Reading a binder against the ABM domain-containing protein

What does a binder have to satisfy here? The site's most distinctive feature is a methionine on one of the target's helices, exposed where helix meets strand and surrounded by further methionines, with charged residues at the edges. It belongs to the ABM domain-containing protein from Saccharomonospora viridis; the sequence shown may be one domain of it.

Target sequence: MEIRAIAEMRIKPGVEIATVVECARQISSRAEEQDSATIAHNYYVDANRRLLVAHEHYEDSEAMIAHLNNMDPDVTQTLMSSVEVLSMRIFGKVSDELREMLTDFGSPSSSISSVGFTRR

Starting binder, a minibinder of 71 residues: SRMTPRGLAFLSYFTISLQEVAANNPGDVSEEERRQLARRARRLIRLARKAGNEDLAARVARALERFRRSR

Predicted starting complex, target first:
């Protein structure tokens, strides 16, 4: 079952928005090049509210695990020190391994029955 | 479960960020959330030391200590 995630982050006062946008670009580019089972990894910025929102889409739980296990530590350090995570929501059937990994973050995982469709 | 060195770094920096947010907003964190976050940090410290990454372990440990003092 596919996994989707939405993370909302506030950019800390005094941090240049361009610095955060560059981190997001590097994460997305690396995932596009190296994480073949990551379907989408998009960032959206609201500069006035200093919000960064990630929309993530994975083929399954293993794809998300592989992505997390391949992230650049320097880019991660810069991003995580530059933002406050406001929320993280995960949709789909989360495997036991992914649930354990996400519990280490403190993020609750959710299993949601899907209703609907996606038009190509 | 075992994670790669990159995964360990990601989880550690993410956890440091969560500890900093909780320390700055103590009224928004329940006692159960505090215990869970502390448990996760201690686990990451052990994993970082086992992997030979003493710098990462020290970073998580410092963030945990500041978080514990923020009550």
């Amino acid at each position: 079952m596919e996994i989707r995630a939405i993370a909302e982050m506030r950019i800390k006062p005094g941090v240049e928005i361009a610095t955060v946008v560059e981190c997001a670009r590097q994460i997305s580019s690396r995932a596009e090049e190296q994480d073949s089972a990551t379907i989408a990894h998009n960032y959206y910025v609201d500069a006035n509210r200093r919000l960064l929102v990630a929309h993530e889409h994975y083929e399954d739980s293993e794809a998300m695990i592989a992505h997390l296990n391949n992230m650049d530590p320097d880019v991660t350090q810069t991003l995580m020190s530059s933002v406050e995570v406001l929320s993280m929501r995960i949709f789909g059937k989360v495997s036991d391994e992914l649930r354990e990994m996400l519990t280490d973050f403190g993020s609750p995982s959710s299993s949601i029955s899907s209703v609907g469709f996606t038009r190509r | 479960s075992r994670m790669t060195p990159r995964g360990l770094a990601f989880l550690s920096y993410f956890t440091i960020s969560l500890q900093e947010v909780a320390a700055n907003n103590p009224g928004d964190v329940s006692e159960e959330e505090r215990r869970q976050l502390a448990r996760r940090a201690r686990r990451l410290i052990r994993l970082a030391r086992k992997a030979g990454n003493e710098d990462l372990a020290a970073r998580v440990a410092r963030a945990l200590e500041r978080f514990r003092r923020s009550r």

That methionine is the target's Met80. In the starting design, the binder's Tyr13, Phe14 and Ser17, all on helix 1, sit against it. Nearby, Phe10 covers the target's Leu68, Met71 and Thr76, while the loop residue Thr4 hydrogen-bonds with Asn69. At the edges, the binder's Glu20 pairs with Lys12 and its Arg43 with Glu100. Every structure and every outcome below is a model's computed opinion of the interface, not a measurement, and whether any of these designs binds is unknown.

1. What happens if Leu11, on the binder's helix 1, becomes a methionine? The change is L11M, and the leucine rests against the target's Met101. It is predicted to be strongly deleterious, and the starting design stays the best so far. The model gives no trustworthy placement for the new side chain, so its contacts can't be read. Methionine is about as greasy as leucine but longer, so a lack of room is a plausible reason.

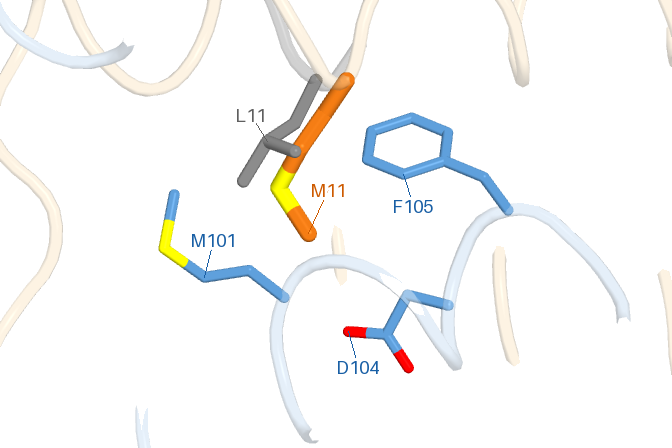
L11M in close-up, with the old side chain gray, the new one orange, and the target's Met101, Asp104 and Phe105 blue. Throughout, dashed lines are the polar contacts of just the one model drawn; the text follows the consensus of the predictions, so the two can differ.

2. Does Tyr13 need its hydroxyl? The change Y13F removes that one group and keeps the ring, which lies in the middle of helix 1 against the target's Thr76, Gln77 and Met80. By the score the variant is far inferior, and the best design so far is unchanged. The interface is no longer modelled with confidence. The recorded contacts show only packing by the tyrosine, so they don't explain why losing a hydroxyl costs so much.

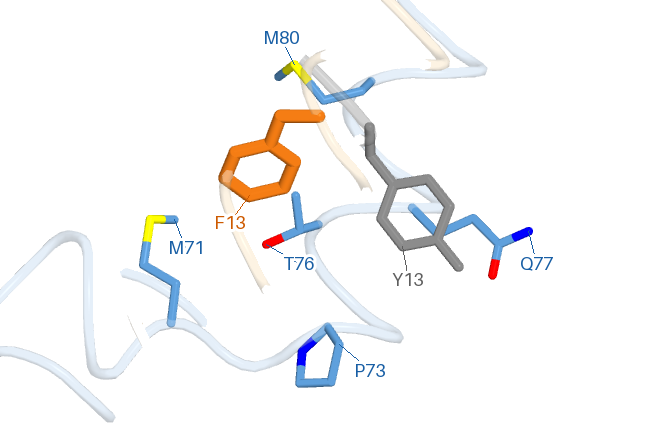
Y13F laid onto the earlier design's pose, with the target's Met71, Pro73, Thr76, Gln77 and Met80.

3. Can two arginines be given up together? The trial is R6Y/R40A. Arg6, on helix 1, covers the target's Asn70 and Met71 but lies near Arg30, a like charge. Arg40, on helix 2, hydrogen-bonds to the backbone of Thr103 and lies along Asp104 and Phe105. Computed binding goes down sharply, and the pair is not kept. Neither new residue has a reliable position. Alanine is too small and nonpolar to replace what Arg40 does, which may contribute, but the two changes can't be separated.

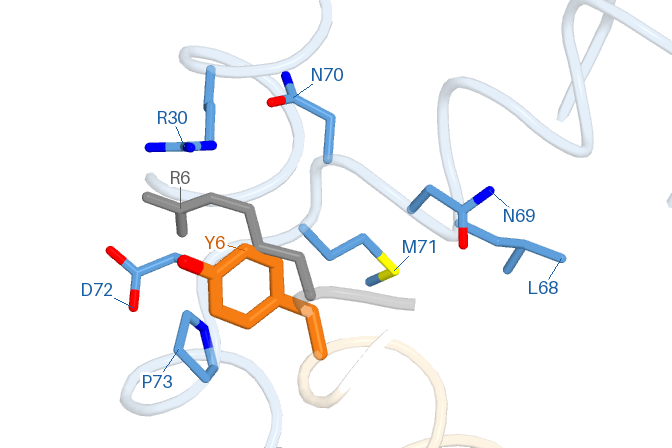
R6Y in close-up, with the target's Arg30, Leu68, Asn69, Asn70, Met71, Asp72 and Pro73.

4. What if the tyrosine at position 6 comes with a small polar residue one helical turn on? The trial is R6Y/A9S; Arg6 has the contacts just described, and Ala9 sits on the target's Pro73. Predicted affinity is lower, a plain loss rather than a collapse, and the best design so far stands. Here the model does place both residues: Tyr6 covers Asn70, Met71 and Pro73, and Ser9 stays on Pro73. Contact is kept or even widened, so the contacts don't account for the loss.

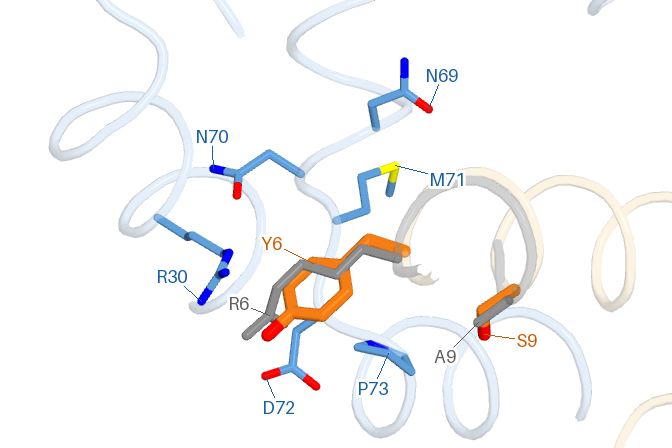
R6Y/A9S in close-up, with the target's Arg30, Asn69, Asn70, Met71, Asp72 and Pro73.

5. Could the loop before helix 1 do more? The trial is M3Y/Q36R. Met3 only grazes the target's Asn69, and Gln36, on helix 2, has no steady contact with the target. The pair is predicted to be beneficial, a clear gain, and becomes the best design so far. Tyr3 now lies against Met101 and hydrogen-bonds with Asp104, while Arg36 still has no steady contact. An aromatic ring with a polar tip suits a greasy residue beside an acidic one, though the gain formally belongs to the pair.

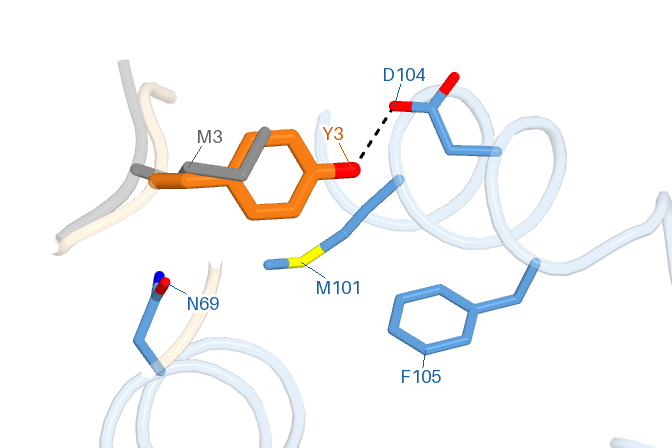
M3Y in close-up, with the target's Asn69, Met101, Asp104 and Phe105.

6. Would a larger aromatic serve at position 3? The trial is Y3W/A9K, built on the new best. Tyr3 has its contacts with the target's Met101 and Asp104, and Ala9 again sits on Pro73. The variant is predicted to diminish binding severely, so Tyr3 and Ala9 remain. No dependable pose comes back for either residue. Lysine is much bulkier than alanine and carries a charge to a spot beside a proline, which may hurt, but tryptophan's share is unknown.

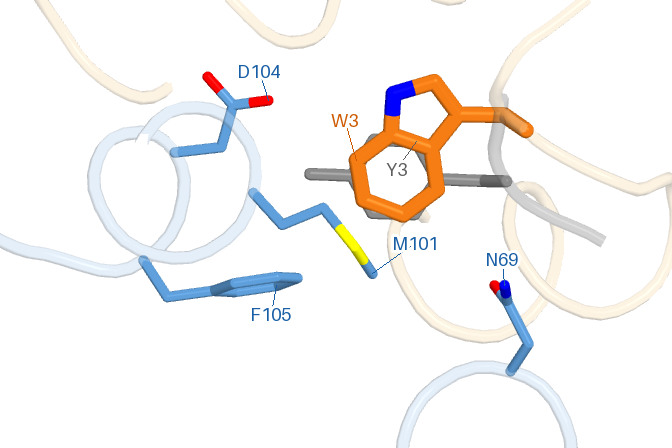
Y3W in close-up, with the target's Asn69, Met101, Asp104 and Phe105.

7. How much does the greasy face of helix 1 matter? The trial is L11E/F14N. In the current best, Leu11 lies against the target's Asp104 and Phe105, and Phe14 against Met80, Val85, Met88 and Phe105. By the score this is far inferior, and neither change is carried forward. The model loses confidence in both positions. Glutamate would bring a negative charge towards Asp104, and asparagine is a poor match for a greasy pocket; either could be enough.

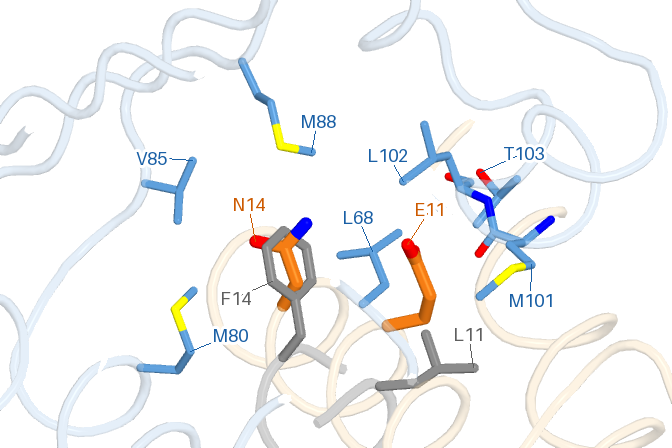
L11E/F14N in close-up, with the target's Leu68, Met80, Val85, Met88, Met101, Leu102 and Thr103.

8. Do uncharged polar side chains do better at positions 6 and 11? The trial is R6Q/L11N. Arg6 now covers the target's Pro73 as well as Asn70 and Met71, still close to Arg30, and Leu11 is on Asp104 and Phe105. Computed binding falls a long way, and the best design so far holds. There is no settled placement to inspect. Asparagine offers little to the ring of Phe105, a possible reason, though glutamine may be equally to blame.

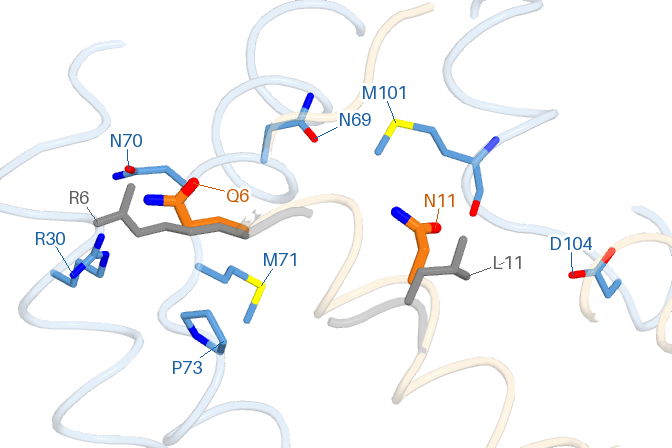
R6Q/L11N in close-up, with the target's Arg30, Asn69, Asn70, Met71, Pro73, Met101 and Asp104.

9. What if Leu11 is simply cut back? The change is L11A, made alone, where the leucine touches the target's Asp104 and Phe105. It is predicted to boost binding by a large margin and becomes the best design so far. Ala11 keeps Phe105 only. Elsewhere, the backbone of Arg2 gains a hydrogen bond to Asn69, its side chain reaches Glu97, and Arg40 trades its packing on Asp104 for a hydrogen bond with Ser107. A small nonpolar residue probably lets the two surfaces settle closer, which also fits the poor result with methionine.

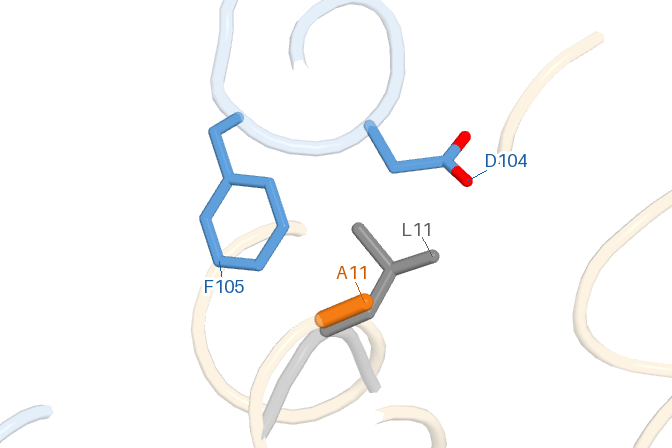
L11A in close-up, with the target's Asp104 and Phe105.

10. Would an acid at position 6 answer the target's Arg30? The trial is R6D/R40A. Arg6 covers the target's Asn70, Met71 and Pro73 beside that like charge; Arg40 hydrogen-bonds to the backbone of Thr103 and to Ser107. The result is predicted to be heavily deleterious, and both arginines stay. Nothing firm can be said about the new contacts. Aspartate has the opposite charge to Arg30 but is much shorter than arginine, so lost coverage may outweigh it; the loss of Arg40 clouds the reading.

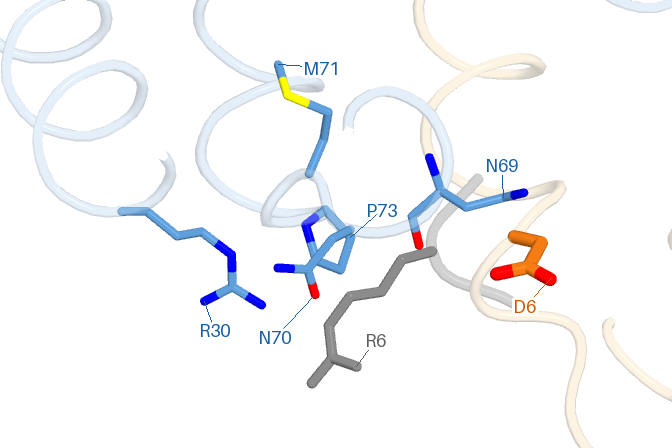
R6D laid onto the earlier design's pose, with the target's Arg30, Asn69, Asn70, Met71 and Pro73.

11. Can the far end of helix 1 be retuned? The trial is S17N/E20D. The side chain of Ser17 hydrogen-bonds to the backbone of the target's Met80 and Val83, and Glu20 forms a salt bridge with Lys12. The pair is predicted to be neutral, so the best design so far is retained. Asn17 adds the backbone of Val85 to its hydrogen bonds, while Asp20 has no steady contact. Aspartate is one carbon shorter, perhaps too short for Lys12, and the gain and loss may roughly cancel.

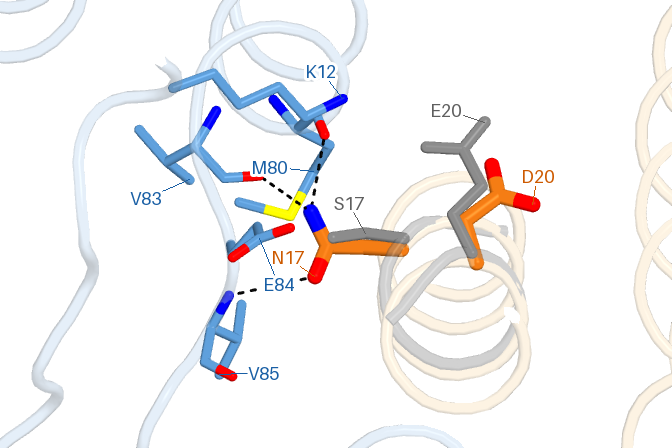
S17N/E20D in close-up, with the target's Lys12, Met80, Val83, Glu84 and Val85.

12. Is the ring at position 3 needed, or only something polar? The change is Y3N, made alone; Tyr3 lies against the target's Met101 and Asp104 and hydrogen-bonds with Asp104. Predicted affinity is much lower, and Tyr3 stays. The model can't place the asparagine with confidence. Asparagine is polar but small and has no ring to cover Met101, which is a likely reason.

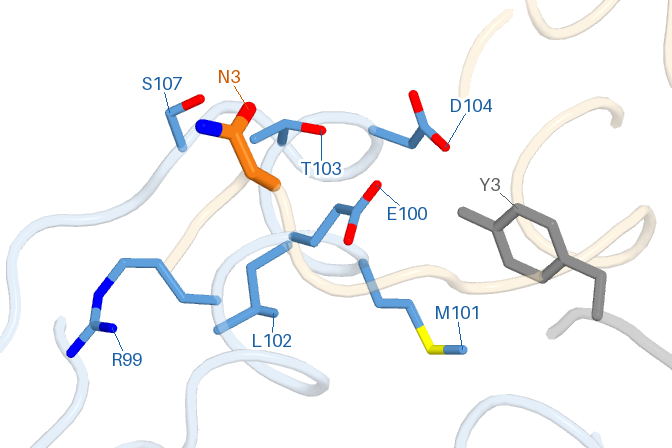
Y3N laid onto the earlier design's pose, with the target's Arg99, Glu100, Met101, Leu102, Thr103, Asp104 and Ser107.

13. How does the aspartate at position 6 fare with Arg40 left in place? The trial is R6D/R59Q. Arg6 has its usual contacts with the target's Asn70, Met71 and Pro73, and Arg59, on helix 3, only brushes Gln77. By the score the variant is far inferior, and it is set aside. Again the interface is not confidently modelled. Since Arg59 contributes so little contact, the short aspartate is the likelier source of trouble, but this trial doesn't prove it.

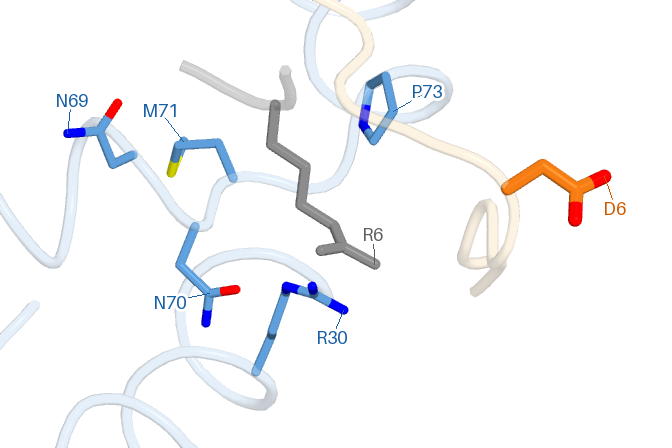
R6D laid onto the earlier design's pose, with the target's Arg30, Asn69, Asn70, Met71 and Pro73.

14. Might a purely greasy ring suit position 6? The trial is R6F/T15Y. Arg6 covers the target's Asn70, Met71 and Pro73, and the side chain of Thr15, on helix 1, hydrogen-bonds to the backbone of Asp104. Computed binding drops steeply, and the best design so far is untouched. Neither aromatic gets a reliable position. Tyrosine is far larger than threonine and may not fit where Thr15 makes its bond, though phenylalanine could share the fault.

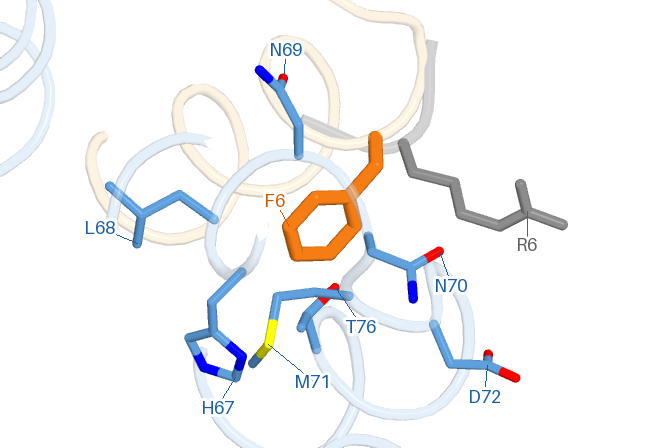
R6F laid onto the earlier design's pose, with the target's His67, Leu68, Asn69, Asn70, Met71, Asp72 and Thr76.

15. Does position 40 need a charge? The change is R40Q, made alone. Arg40 lies on the target's Thr103, hydrogen-bonding to its backbone and to Ser107. The change makes next to no difference to the predicted binding, and the arginine is kept. Gln40 sits on Thr103 and Asp104 and hydrogen-bonds to the backbone of Asp104. Glutamine is also long and polar, so it can plausibly do a similar job without the charge.

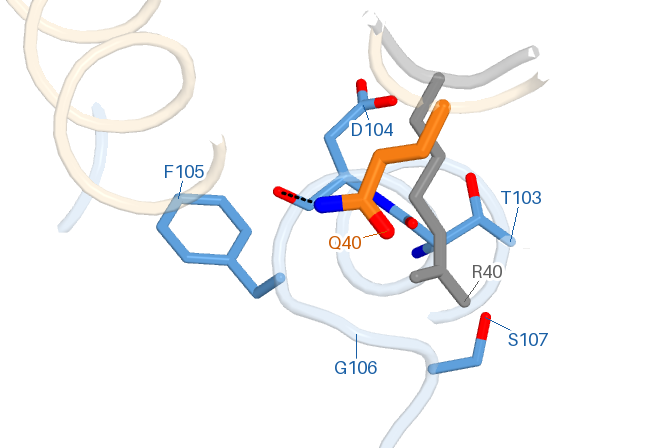
R40Q in close-up, with the target's Thr103, Asp104, Phe105, Gly106 and Ser107.

16. What of the largest aromatic at position 6, with a flexible side chain at 14? The trial is R6W/F14M. Arg6 covers the target's Asn70, Met71 and Pro73; Phe14 lies against Met80, Val85 and Phe105. The pair is predicted to be strongly deleterious and is not adopted. Its contacts can't be read with any confidence. Methionine is greasy but lacks the flat ring of phenylalanine, which may matter here, and tryptophan's bulk may matter too.

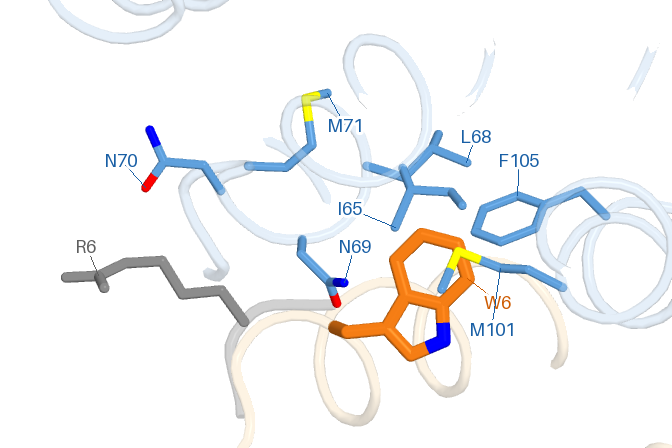
R6W laid onto the earlier design's pose, with the target's Ile65, Leu68, Asn69, Asn70, Met71, Met101 and Phe105.

Which design comes out on top? It is the one from trial 9, carrying M3Y, Q36R and L11A, and it is predicted to be far superior to the starting design, with a confidently modelled interface.

Best design overall: SRYTPRGLAFASYFTISLQEVAANNPGDVSEEERRRLARRARRLIRLARKAGNEDLAARVARALERFRRSR

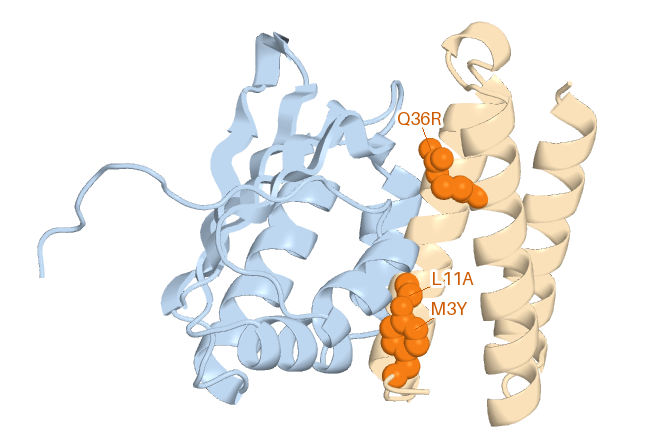
The whole final complex, target pale blue and binder pale orange, with the side chains that differ from the start as orange spheres.

What, then, does this target want from a binder? The predictions favor a helix with a greasy, partly aromatic face over Met80 and its neighbors. Phe10 and Phe14 supply much of that face, although Phe10 is never varied and Phe14 only alongside other changes. Tyr13 should stay a tyrosine, since even phenylalanine fails there in the model.

At position 11, facing Phe105, the predictions favor something small and nonpolar: alanine helps greatly, and methionine alone does badly. At position 3, they favor a tyrosine, which meets both Met101 and Asp104; asparagine alone is poor, and tryptophan fails in company with A9K.

Position 6 seems best left as arginine despite the nearby Arg30. Tyrosine, glutamine, aspartate, phenylalanine and tryptophan all lose, though always with a second change. Position 40 accepts a long polar side chain, arginine or glutamine, while alanine appears only in failing pairs. Ser17 and Glu20 tolerate their joint swap to asparagine and aspartate. The main things to avoid are extra length at position 11, the loss of the ring at position 3, and the loss of the hydroxyl at position 13.